Biochemist: The target is the ribonuclease VapC from Mycobacteriaceae, and the binder is a 91-residue minibinder.

Target sequence: MRCVDVNVLVYAHRADMPEHQAYRGLLEDLANAEEPLGLPDAVCSGFLRVMTNRRVFSVPSPAGEVWQAIDSLLTAPAVMRLRAGERHWSLFRRLVDEAGVTGNDIADAYLAAYAVENNATWLSADRGFSRFRGLRYRHPLD

Starting binder: QEEEESNEDLYFEFLGRLYEKYQERKKEKGELSEDDLDEAVDEVAAEMKGKKLNFDLEEVRSLFKRYVSNMGGDDYLVFLIFQVLDYDFSQ

A model of the two together, with the target as the first chain:
């Protein structure tokens, strides 16, 4: 299984993002692969938050369009929504403690726990995720 | 008679100035040290000294340095995304 961070979804869905075509192509390949692609609930929430944000985009995406993008991804047989399972909370705590993250960096441990729980490769443009022991982190374009 | 700017407006003004200082210093020096990044933050803080900054400046400093280290630091929209996801300054 592979999981994608919010930044992968945003870059793939906005033409005004750097390397948009590369991220769009990557996301299409992931959605059409035999290997499952997991979409954590928290990633979908972050995707909505960023895409509709007028501080990020001068012309924000309407929430309805972002919901359509999520629904479209979920139509692919390999794509599935991930909920925090029974192990997520204890894995989250372990990632926080072992990496020594505090403040805003705690949110990264929360996302990483989705990938660890599902034994997934975590794809993010944020190389800071390499700090988490036991996380299979890869930059999406490496 | 003065209207208070929202904390969100001041936060994004701070980020915009910070990114401009970063780009100027990078163009002049190429590779920037952690001290260069700290100086950029301190300069913007000094420029905005007359404003009521109600956001945590040390948290902004930490996020900015992490962005430069982890995301490459060369794209303003990427910088804004990073800040929006990692810092929610609402009242």
């Amino acid at each position: 299984m592979r999981c994608v961070d919010v930044n992968v979804l945003v870059y793939a869905h906005r033409a005004d993002m750097p390397e948009h075509q590369a991220y769009r192509g990557l996301l299409e390949d992931l959605a059409n692969a035999e290997e499952p692609l997991g979409l954590p609930d928290a990633v979908c929430s972050g995707f909505l938050r960023v895409m509709t944000n007028r501080r990020v985009f001068s012309v924000p995406s309407p929430a309805g369009e972002v919901w359509q993008a999520i629904d479209s991804l979920l139509t692919a047989p390999a794509v599935m929504r991930l909920r925090a399972g029974e192990r997520h909370w204890s894995l989250f705590r372990r990632l926080v403690d072992e990496a020594g993250v505090t403040g805003n960096d705690i949110a990264d441990a929360y996302l990483a726990a989705y990938a660890v729980e599902n034994n997934a490769t975590w794809l993010s443009a944020d190389r800071g995720f390499s700090r988490f022991r036991g996380l299979r982190y890869r930059h999406p374009l490496d | 008679q003065e209207e208070e700017e929202s904390n969100e407006d001041l936060y994004f003004e701070f980020l915009g100035r910070l990114y401009e200082k970063y780009q100027e210093r990078k163009k002049e020096k190429g590779e920037l040290s952690e001290d260069d990044l700290d100086e950029a933050v301190d300069e913007v803080a000094a420029e905005m000294k007359g404003k009521k900054l109600n956001f945590d400046l040390e948290e902004v400093r930490s996020l900015f340095k992490r962005y430069v280290s982890n995301m490459g630091g060369d794209d303003y929209l990427v910088f804004l995304i990073f800040q929006v996801l990692d810092y929610d300054f609402s009242q």

What is the site like?

Structural biologist: The target offers a hydrophobic patch around Val6, Tyr11, Met17, Val50 and Val56, an acidic cluster of Asp105, Asp108 and Asp126, and Arg55 on a loop. All structures and binding effects here are model predictions, and experiments might show otherwise.

Biochemist: What does Met71Gln do, in the binder's third helix?

Structural biologist: It is predicted to be very damaging. Met71 rests against target Ala125 and Asp126, whereas the mutant has no reliable placement. Glutamine is similar in length but polar, so it probably fills that spot poorly.

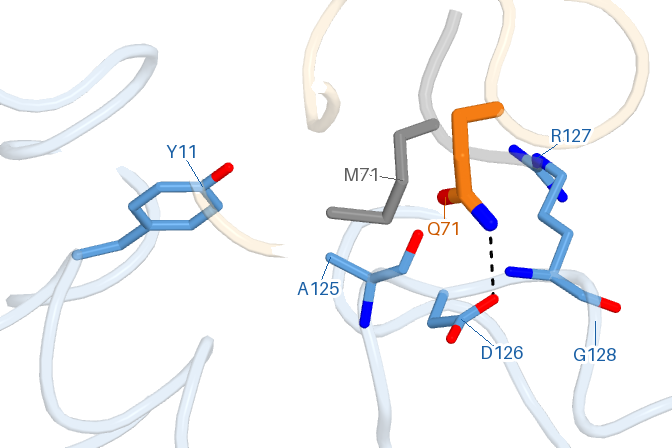
Met71Gln near target Ala125 and Asp126, with the old side chain gray, the new one orange and target residues blue. Only one of the repeated predictions is pictured each time, with dashes for its possible hydrogen bonds; the text goes by what most predictions agree on, which may be fewer bonds.

Biochemist: And Asp75Glu, in the following loop?

Structural biologist: Predicted affinity is much lower. Asp75 lies against target Pro18, and with glutamate the complex becomes uncertain. The charge is unchanged, so the extra length may matter.

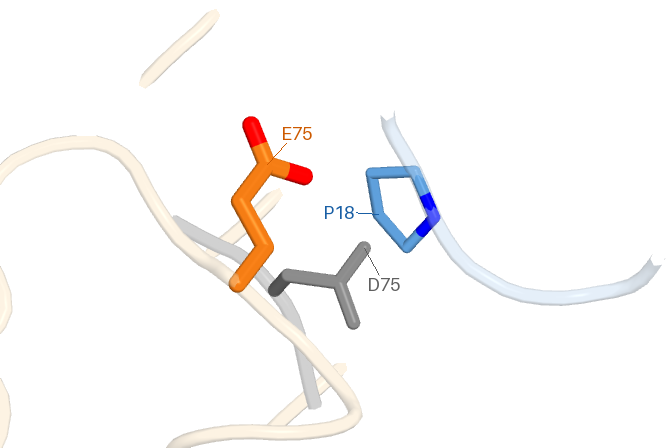
Asp75Glu beside target Pro18.

Biochemist: What about Arg66His, in the third helix?

Structural biologist: That is predicted to be severely damaging. Arg66 forms salt bridges with target Asp105 and Asp108, while the mutant finds no dependable binding mode. A short, rigid ring may fit here less well than a flexible chain.

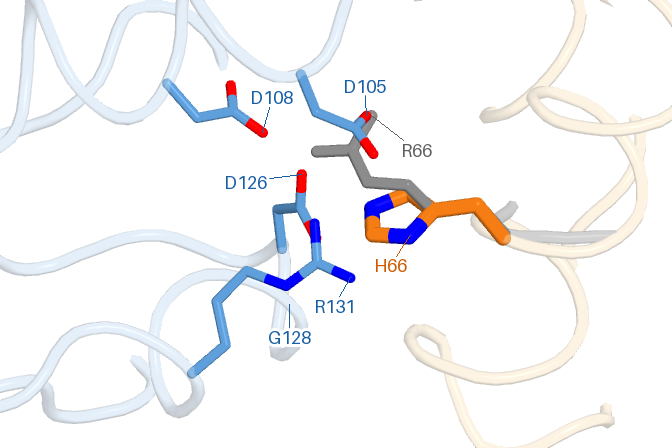
Arg66His overlaid on the earlier design's pose, near target Asp105 and Asp108.

Biochemist: How does Glu8Tyr fare, in the first helix?

Structural biologist: Predicted affinity falls sharply. Glu8 lies against target Arg55, and the mutant cannot be placed with confidence. An acid plausibly suits that positive neighbor better than a neutral ring.

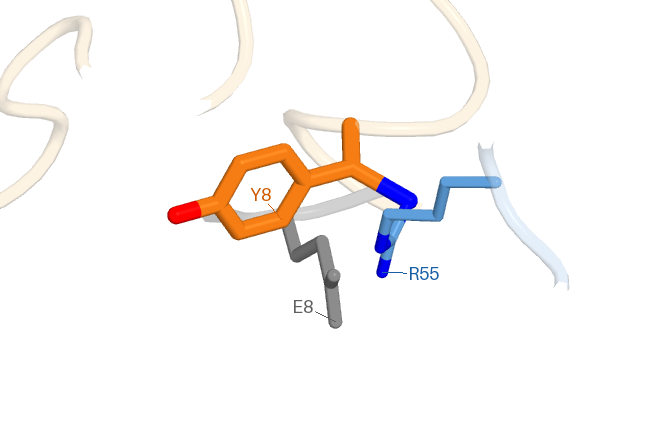
Glu8Tyr beside target Arg55.

Biochemist: What if Asn70Asp, Met71Trp and Asp88Pro come together?

Structural biologist: The combination is predicted to be very damaging. Asn70 has a backbone hydrogen bond with target Arg127, Met71 touches target Ala125 and Asp126, and Asp88 pairs with target Arg49. No trustworthy complex emerges, and the blame cannot be assigned to one change.

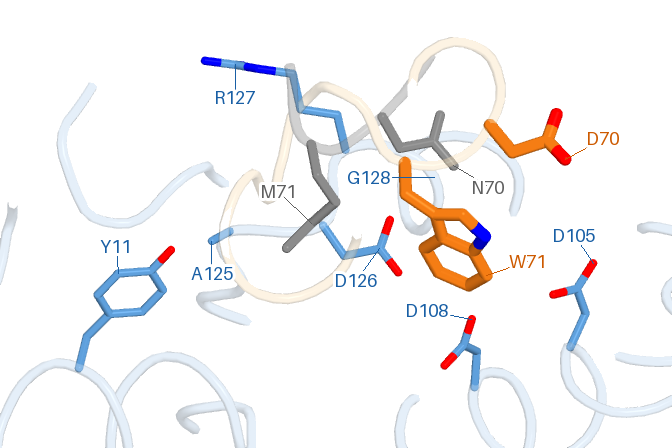
Met71Trp and Asn70Asp near target Ala125, Asp126 and Arg127.

Biochemist: And Leu85Ile, in the fourth helix?

Structural biologist: It is predicted to be tolerated, with no gain. Leu85 touches target Val6, Gly46 and Val50. Isoleucine retains only Val6 but adds a backbone hydrogen bond to target Arg49, apparently an even trade. Leucine stays.

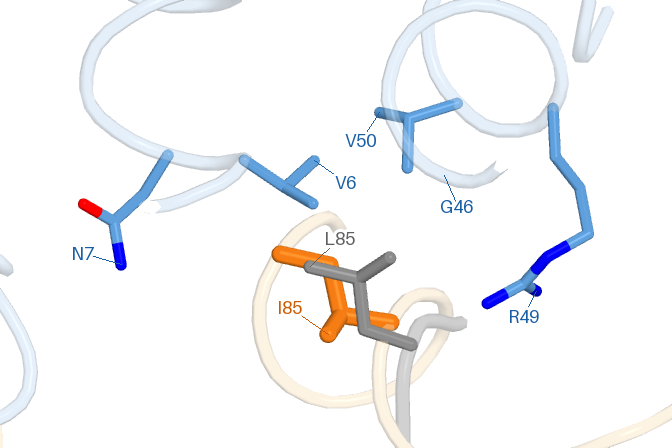
Leu85Ile among target Val6, Gly46, Arg49 and Val50.

Biochemist: What does Glu8Trp do?

Structural biologist: Predicted affinity is far lower. As with tyrosine, the contact with target Arg55 gives way to an uncertain complex, suggesting that a bulky aromatic cannot replace this acid. The starting sequence remains the working design.

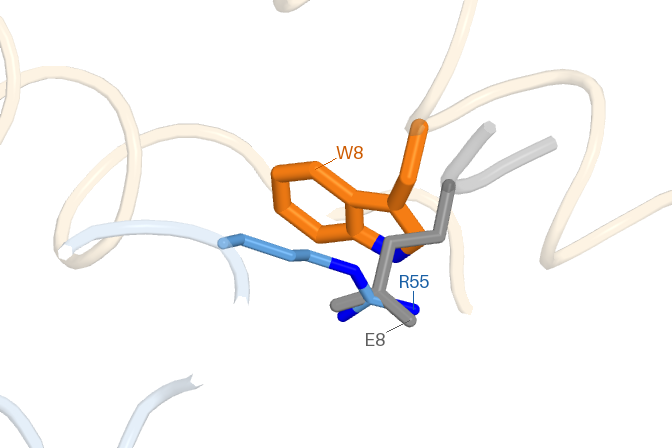
Glu8Trp beside target Arg55.

Biochemist: How about Arg66Lys?

Structural biologist: This change is predicted to be advantageous and enters the working design. Lysine keeps the salt bridges to target Asp105 and Asp108 without arginine's close approach to the positive target Arg131. Relieving that repulsion may outweigh the loss of binder Glu59's hydrogen bond to target Asn104.

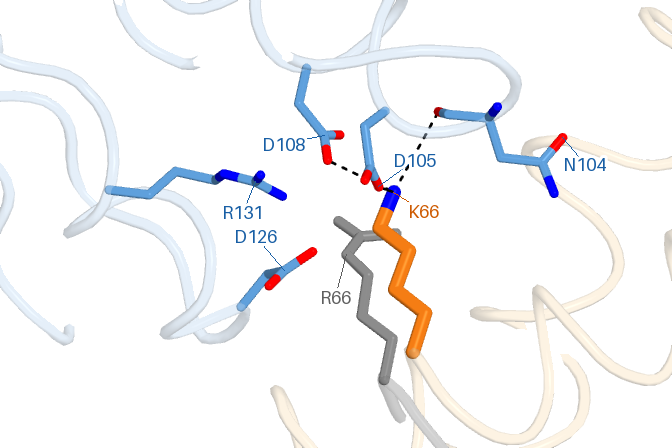
Arg66Lys near target Asp105, Asp108 and Arg131.

Biochemist: And Lys66Glu?

Structural biologist: Predicted affinity drops steeply. Lysine's partners are target Asp105 and Asp108, which would be expected to repel glutamate, and the mutant has no convincing placement. Lys66 stays.

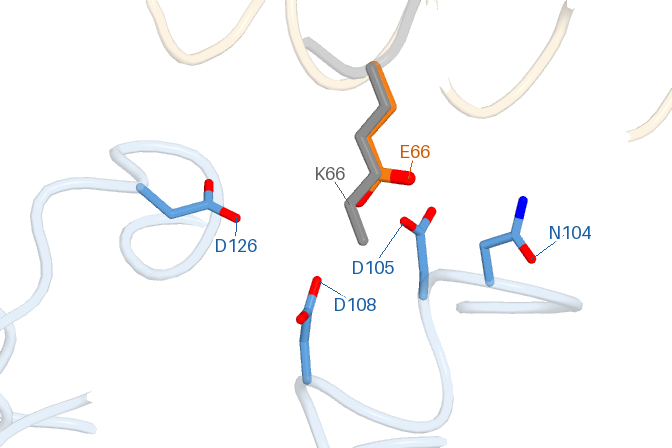
Lys66Glu overlaid on the earlier design's pose, near target Asp105 and Asp108.

Biochemist: What comes of Phe12Ile, Glu59Ser and Phe89Leu together?

Structural biologist: They are predicted to be highly damaging. Phe12 lies against target Arg55, while Glu59 and Phe89 only graze target Asn104 and Arg49, respectively. The mutant's binding mode is unresolved. Losing the ring beside Arg55 could matter, but no mutant tests that alone.

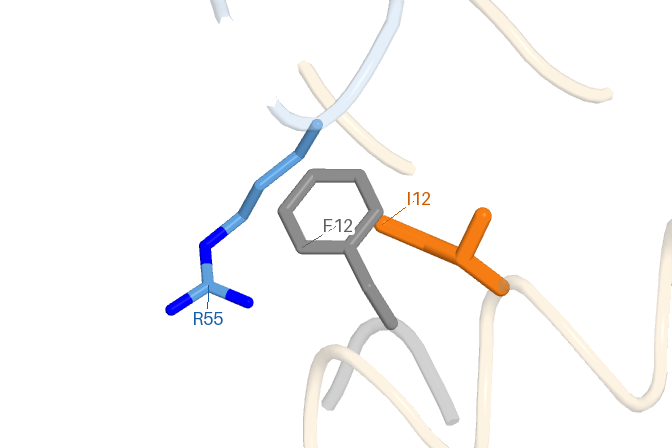
Phe12Ile beside target Arg55.

Biochemist: What about Asp86His, in the fourth helix?

Structural biologist: Predicted affinity is higher, so His86 joins the working design. Asp86 hardly reaches target Asn104, whereas histidine settles against it and hydrogen-bonds to target Asp108. Replacing an acid with a hydrogen-bond donor likely suits the acidic cluster, even though binder Lys66 loses its bridge to Asp108.

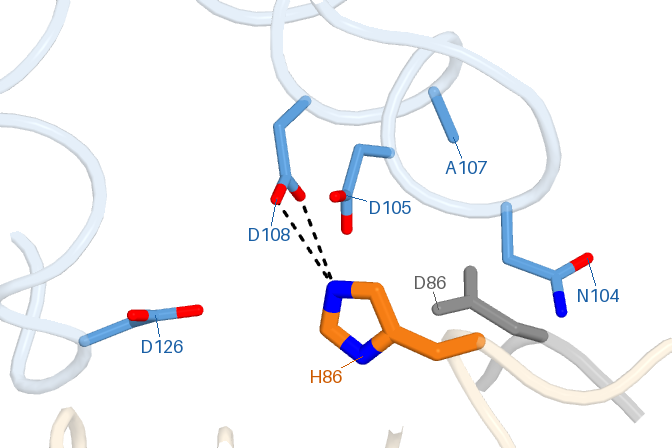
Asp86His near target Asn104, Asp108 and Asp126.

Biochemist: And Phe12Tyr?

Structural biologist: The change is predicted to be tolerated, without benefit, and is not kept. Either ring lies against target Arg55, and the hydroxyl finds no new partner.

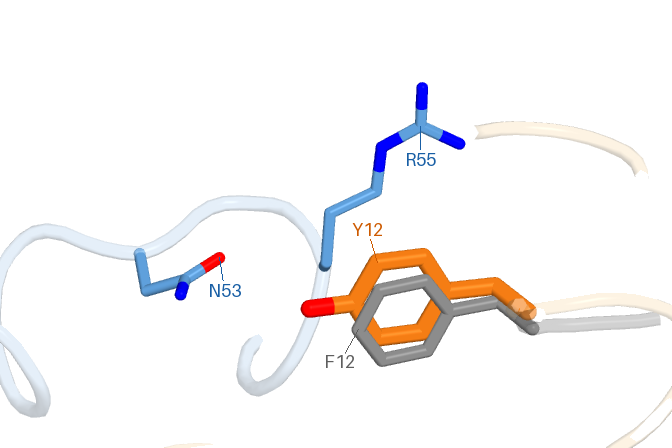
Phe12Tyr near target Asn53 and Arg55.

Biochemist: How does Leu77Lys fare, in the fourth helix?

Structural biologist: Predicted affinity is essentially unchanged. Leucine touches target Asp16 and Met17. Lysine keeps Met17, reaches target Phe57 and forms a salt bridge with Asp16. The cost of taking a charge partly out of water may cancel the gain, and Leu77 stays.

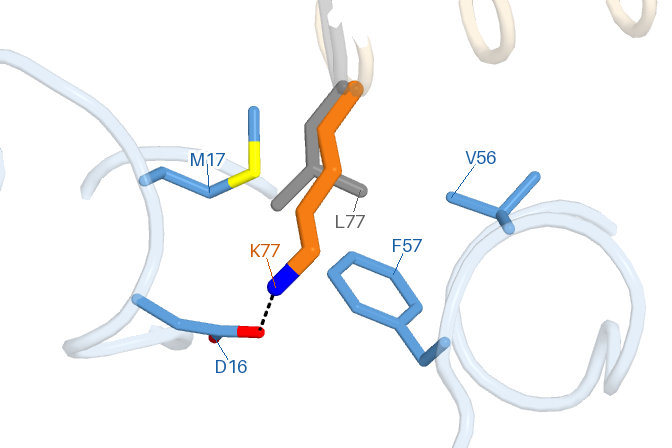
Leu77Lys among target Asp16, Met17 and Phe57.

Biochemist: What happens with Phe12Tyr, Leu77Lys and Gln83Phe combined?

Structural biologist: The set is predicted to be advantageous, and all three enter the working design. Tyr12 stays against target Arg55. Lys77 hydrogen-bonds to the backbone of target Asp16 and touches target Met17 and Phe57, while binder His86 loses contact with target Asn104.

Position 83 has no stable contact before or after. The other two changes are neutral separately, so the gain could come from Phe83 indirectly or from the combination. The contacts do not settle it.

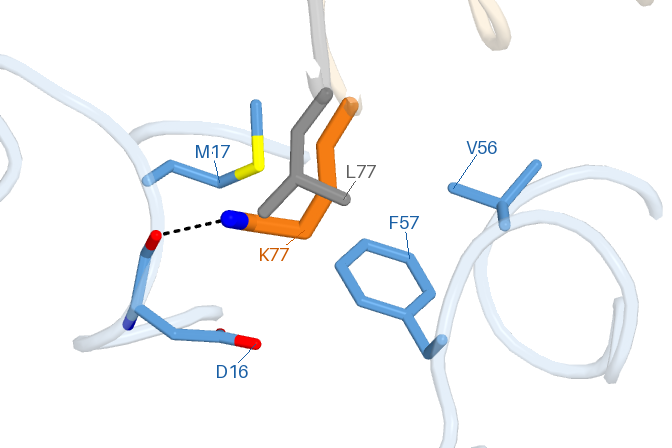
Leu77Lys in the triple mutant, near target Asp16, Met17 and Phe57.

Biochemist: And Asn70Ser, in the third helix?

Structural biologist: It is predicted to be tolerated, with no improvement. Serine keeps the backbone hydrogen bond with target Arg127 but gives up asparagine's hydrogen bond to target Asp126 and contact with target Gly128. Binder Lys66 regains its bridge to target Asp108, perhaps compensating. Asn70 stays.

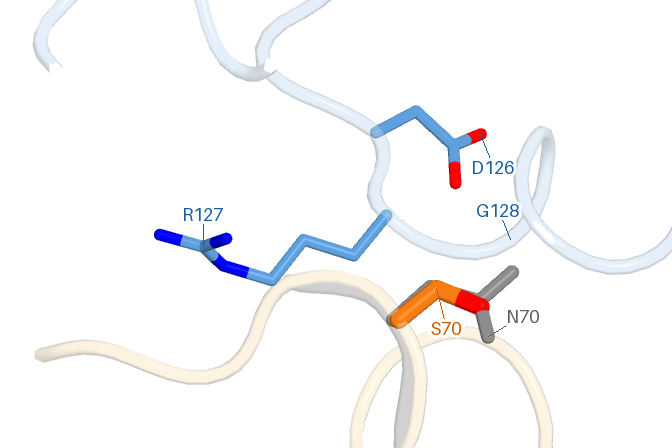
Asn70Ser near target Asp126, Arg127 and Gly128.

Biochemist: What does His86Lys do?

Structural biologist: Predicted affinity holds about level. Histidine's hydrogen bond to target Asp108 becomes salt bridges with Asp108 and target Asp126. Either donor seems to suit the cluster, with no added reward for a full charge, so His86 stays.

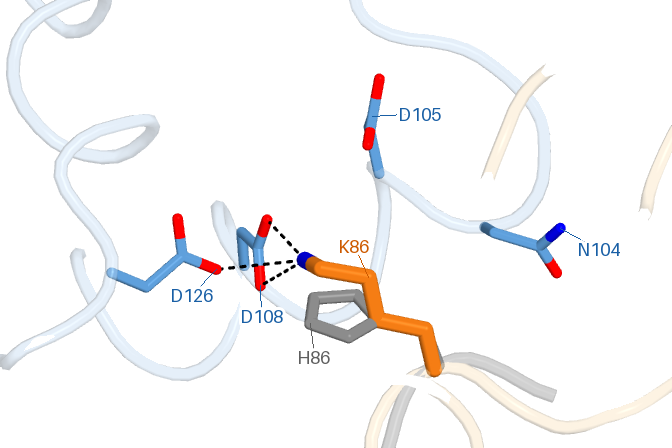
His86Lys near target Asp108 and Asp126.

Biochemist: How about Lys66Leu?

Structural biologist: This is predicted to be tolerated, though not better, and lysine stays. Leucine gives up the salt bridge to target Asp105 and only brushes that residue. Positive charge here therefore looks dispensable, at least now that binder His86 engages the cluster.

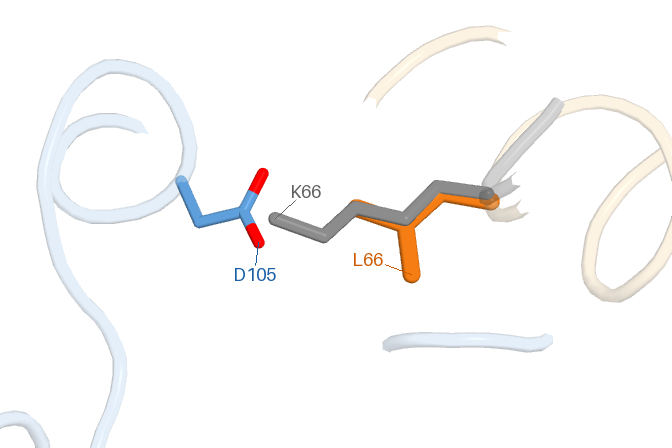
Lys66Leu beside target Asp105.

Biochemist: And Glu8Leu, Lys66Phe and Ile81Leu together?

Structural biologist: Predicted affinity is much lower. Leu8 loses the salt bridge that Glu8 now makes with target Arg55. Phe66 leaves target Asp105 for Gly128 and Arg131. Leu81 keeps target Val50 but trades Met17 and Val56 for Val10.

Binder Asn70 also loses its hydrogen bond to target Asp126, though it gains contact with target Arg127, and binder Asp88 gains a backbone hydrogen bond to target Asn104. With so much shifting, no single change can be blamed.

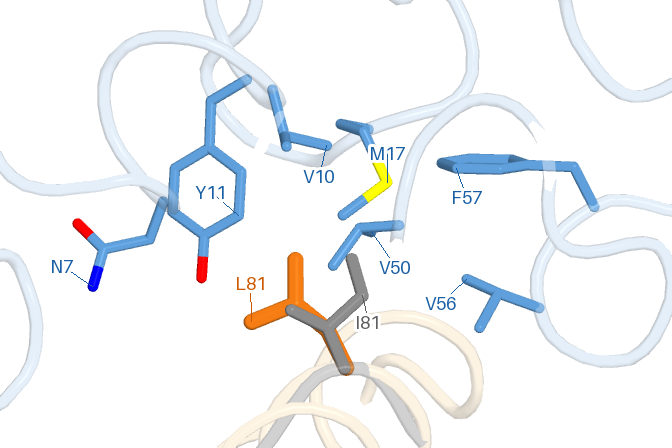
Ile81Leu among target Val10, Met17, Val50 and Val56.

Biochemist: What about Asn70Tyr?

Structural biologist: Predicted affinity is about the same, so asparagine stays. Tyrosine loses the hydrogen bond to target Asp126 but lies against target Arg127, Gly128 and Arg131. The backbone bond with Arg127 survives, as it does with serine, which may explain why both fit.

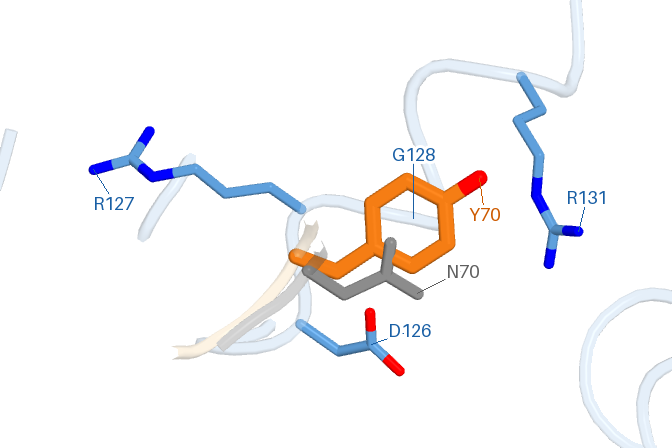
Asn70Tyr near target Asp126, Arg127, Gly128 and Arg131.

Biochemist: Which design is best overall?

Structural biologist: The working design carrying Phe12Tyr, Arg66Lys, Leu77Lys, Gln83Phe and Asp86His. Its predicted affinity is far higher than the starting binder's, and its interface is modelled with confidence.

Final binder: QEEEESNEDLYYEFLGRLYEKYQERKKEKGELSEDDLDEAVDEVAAEMKGKKLNFDLEEVRSLFKKYVSNMGGDDYKVFLIFFVLHYDFSQ

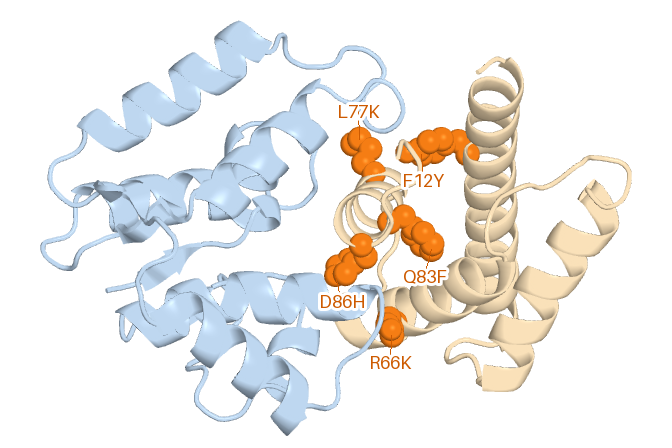
The final complex, with the target pale blue, the binder pale orange and side chains that differ from the start as orange spheres.

Biochemist: So what does this target want from a binder?

Structural biologist: The predictions favor nonpolar side chains on the hydrophobic patch, supplied by binder Val78, Leu80, Ile81 and Leu85, with isoleucine also accepted at 85. At its edge, position 77 takes leucine or lysine. Around target Arg55, they favor the binder's acidic Glu8 and Asp9, with phenylalanine or tyrosine at 12.

At the acidic cluster, they favor histidine or lysine at binder position 86, and lysine at 66, where leucine is tolerated in the later design. Position 70 contributes a backbone hydrogen bond and accepts asparagine, serine or tyrosine. Met71 and Asp75 are best retained, since even modest changes there are predicted to be very damaging.

The predictions argue against acids at 66 or 86, histidine at 66, and bulky aromatics at 8. They also show that an extra salt bridge need not raise predicted affinity.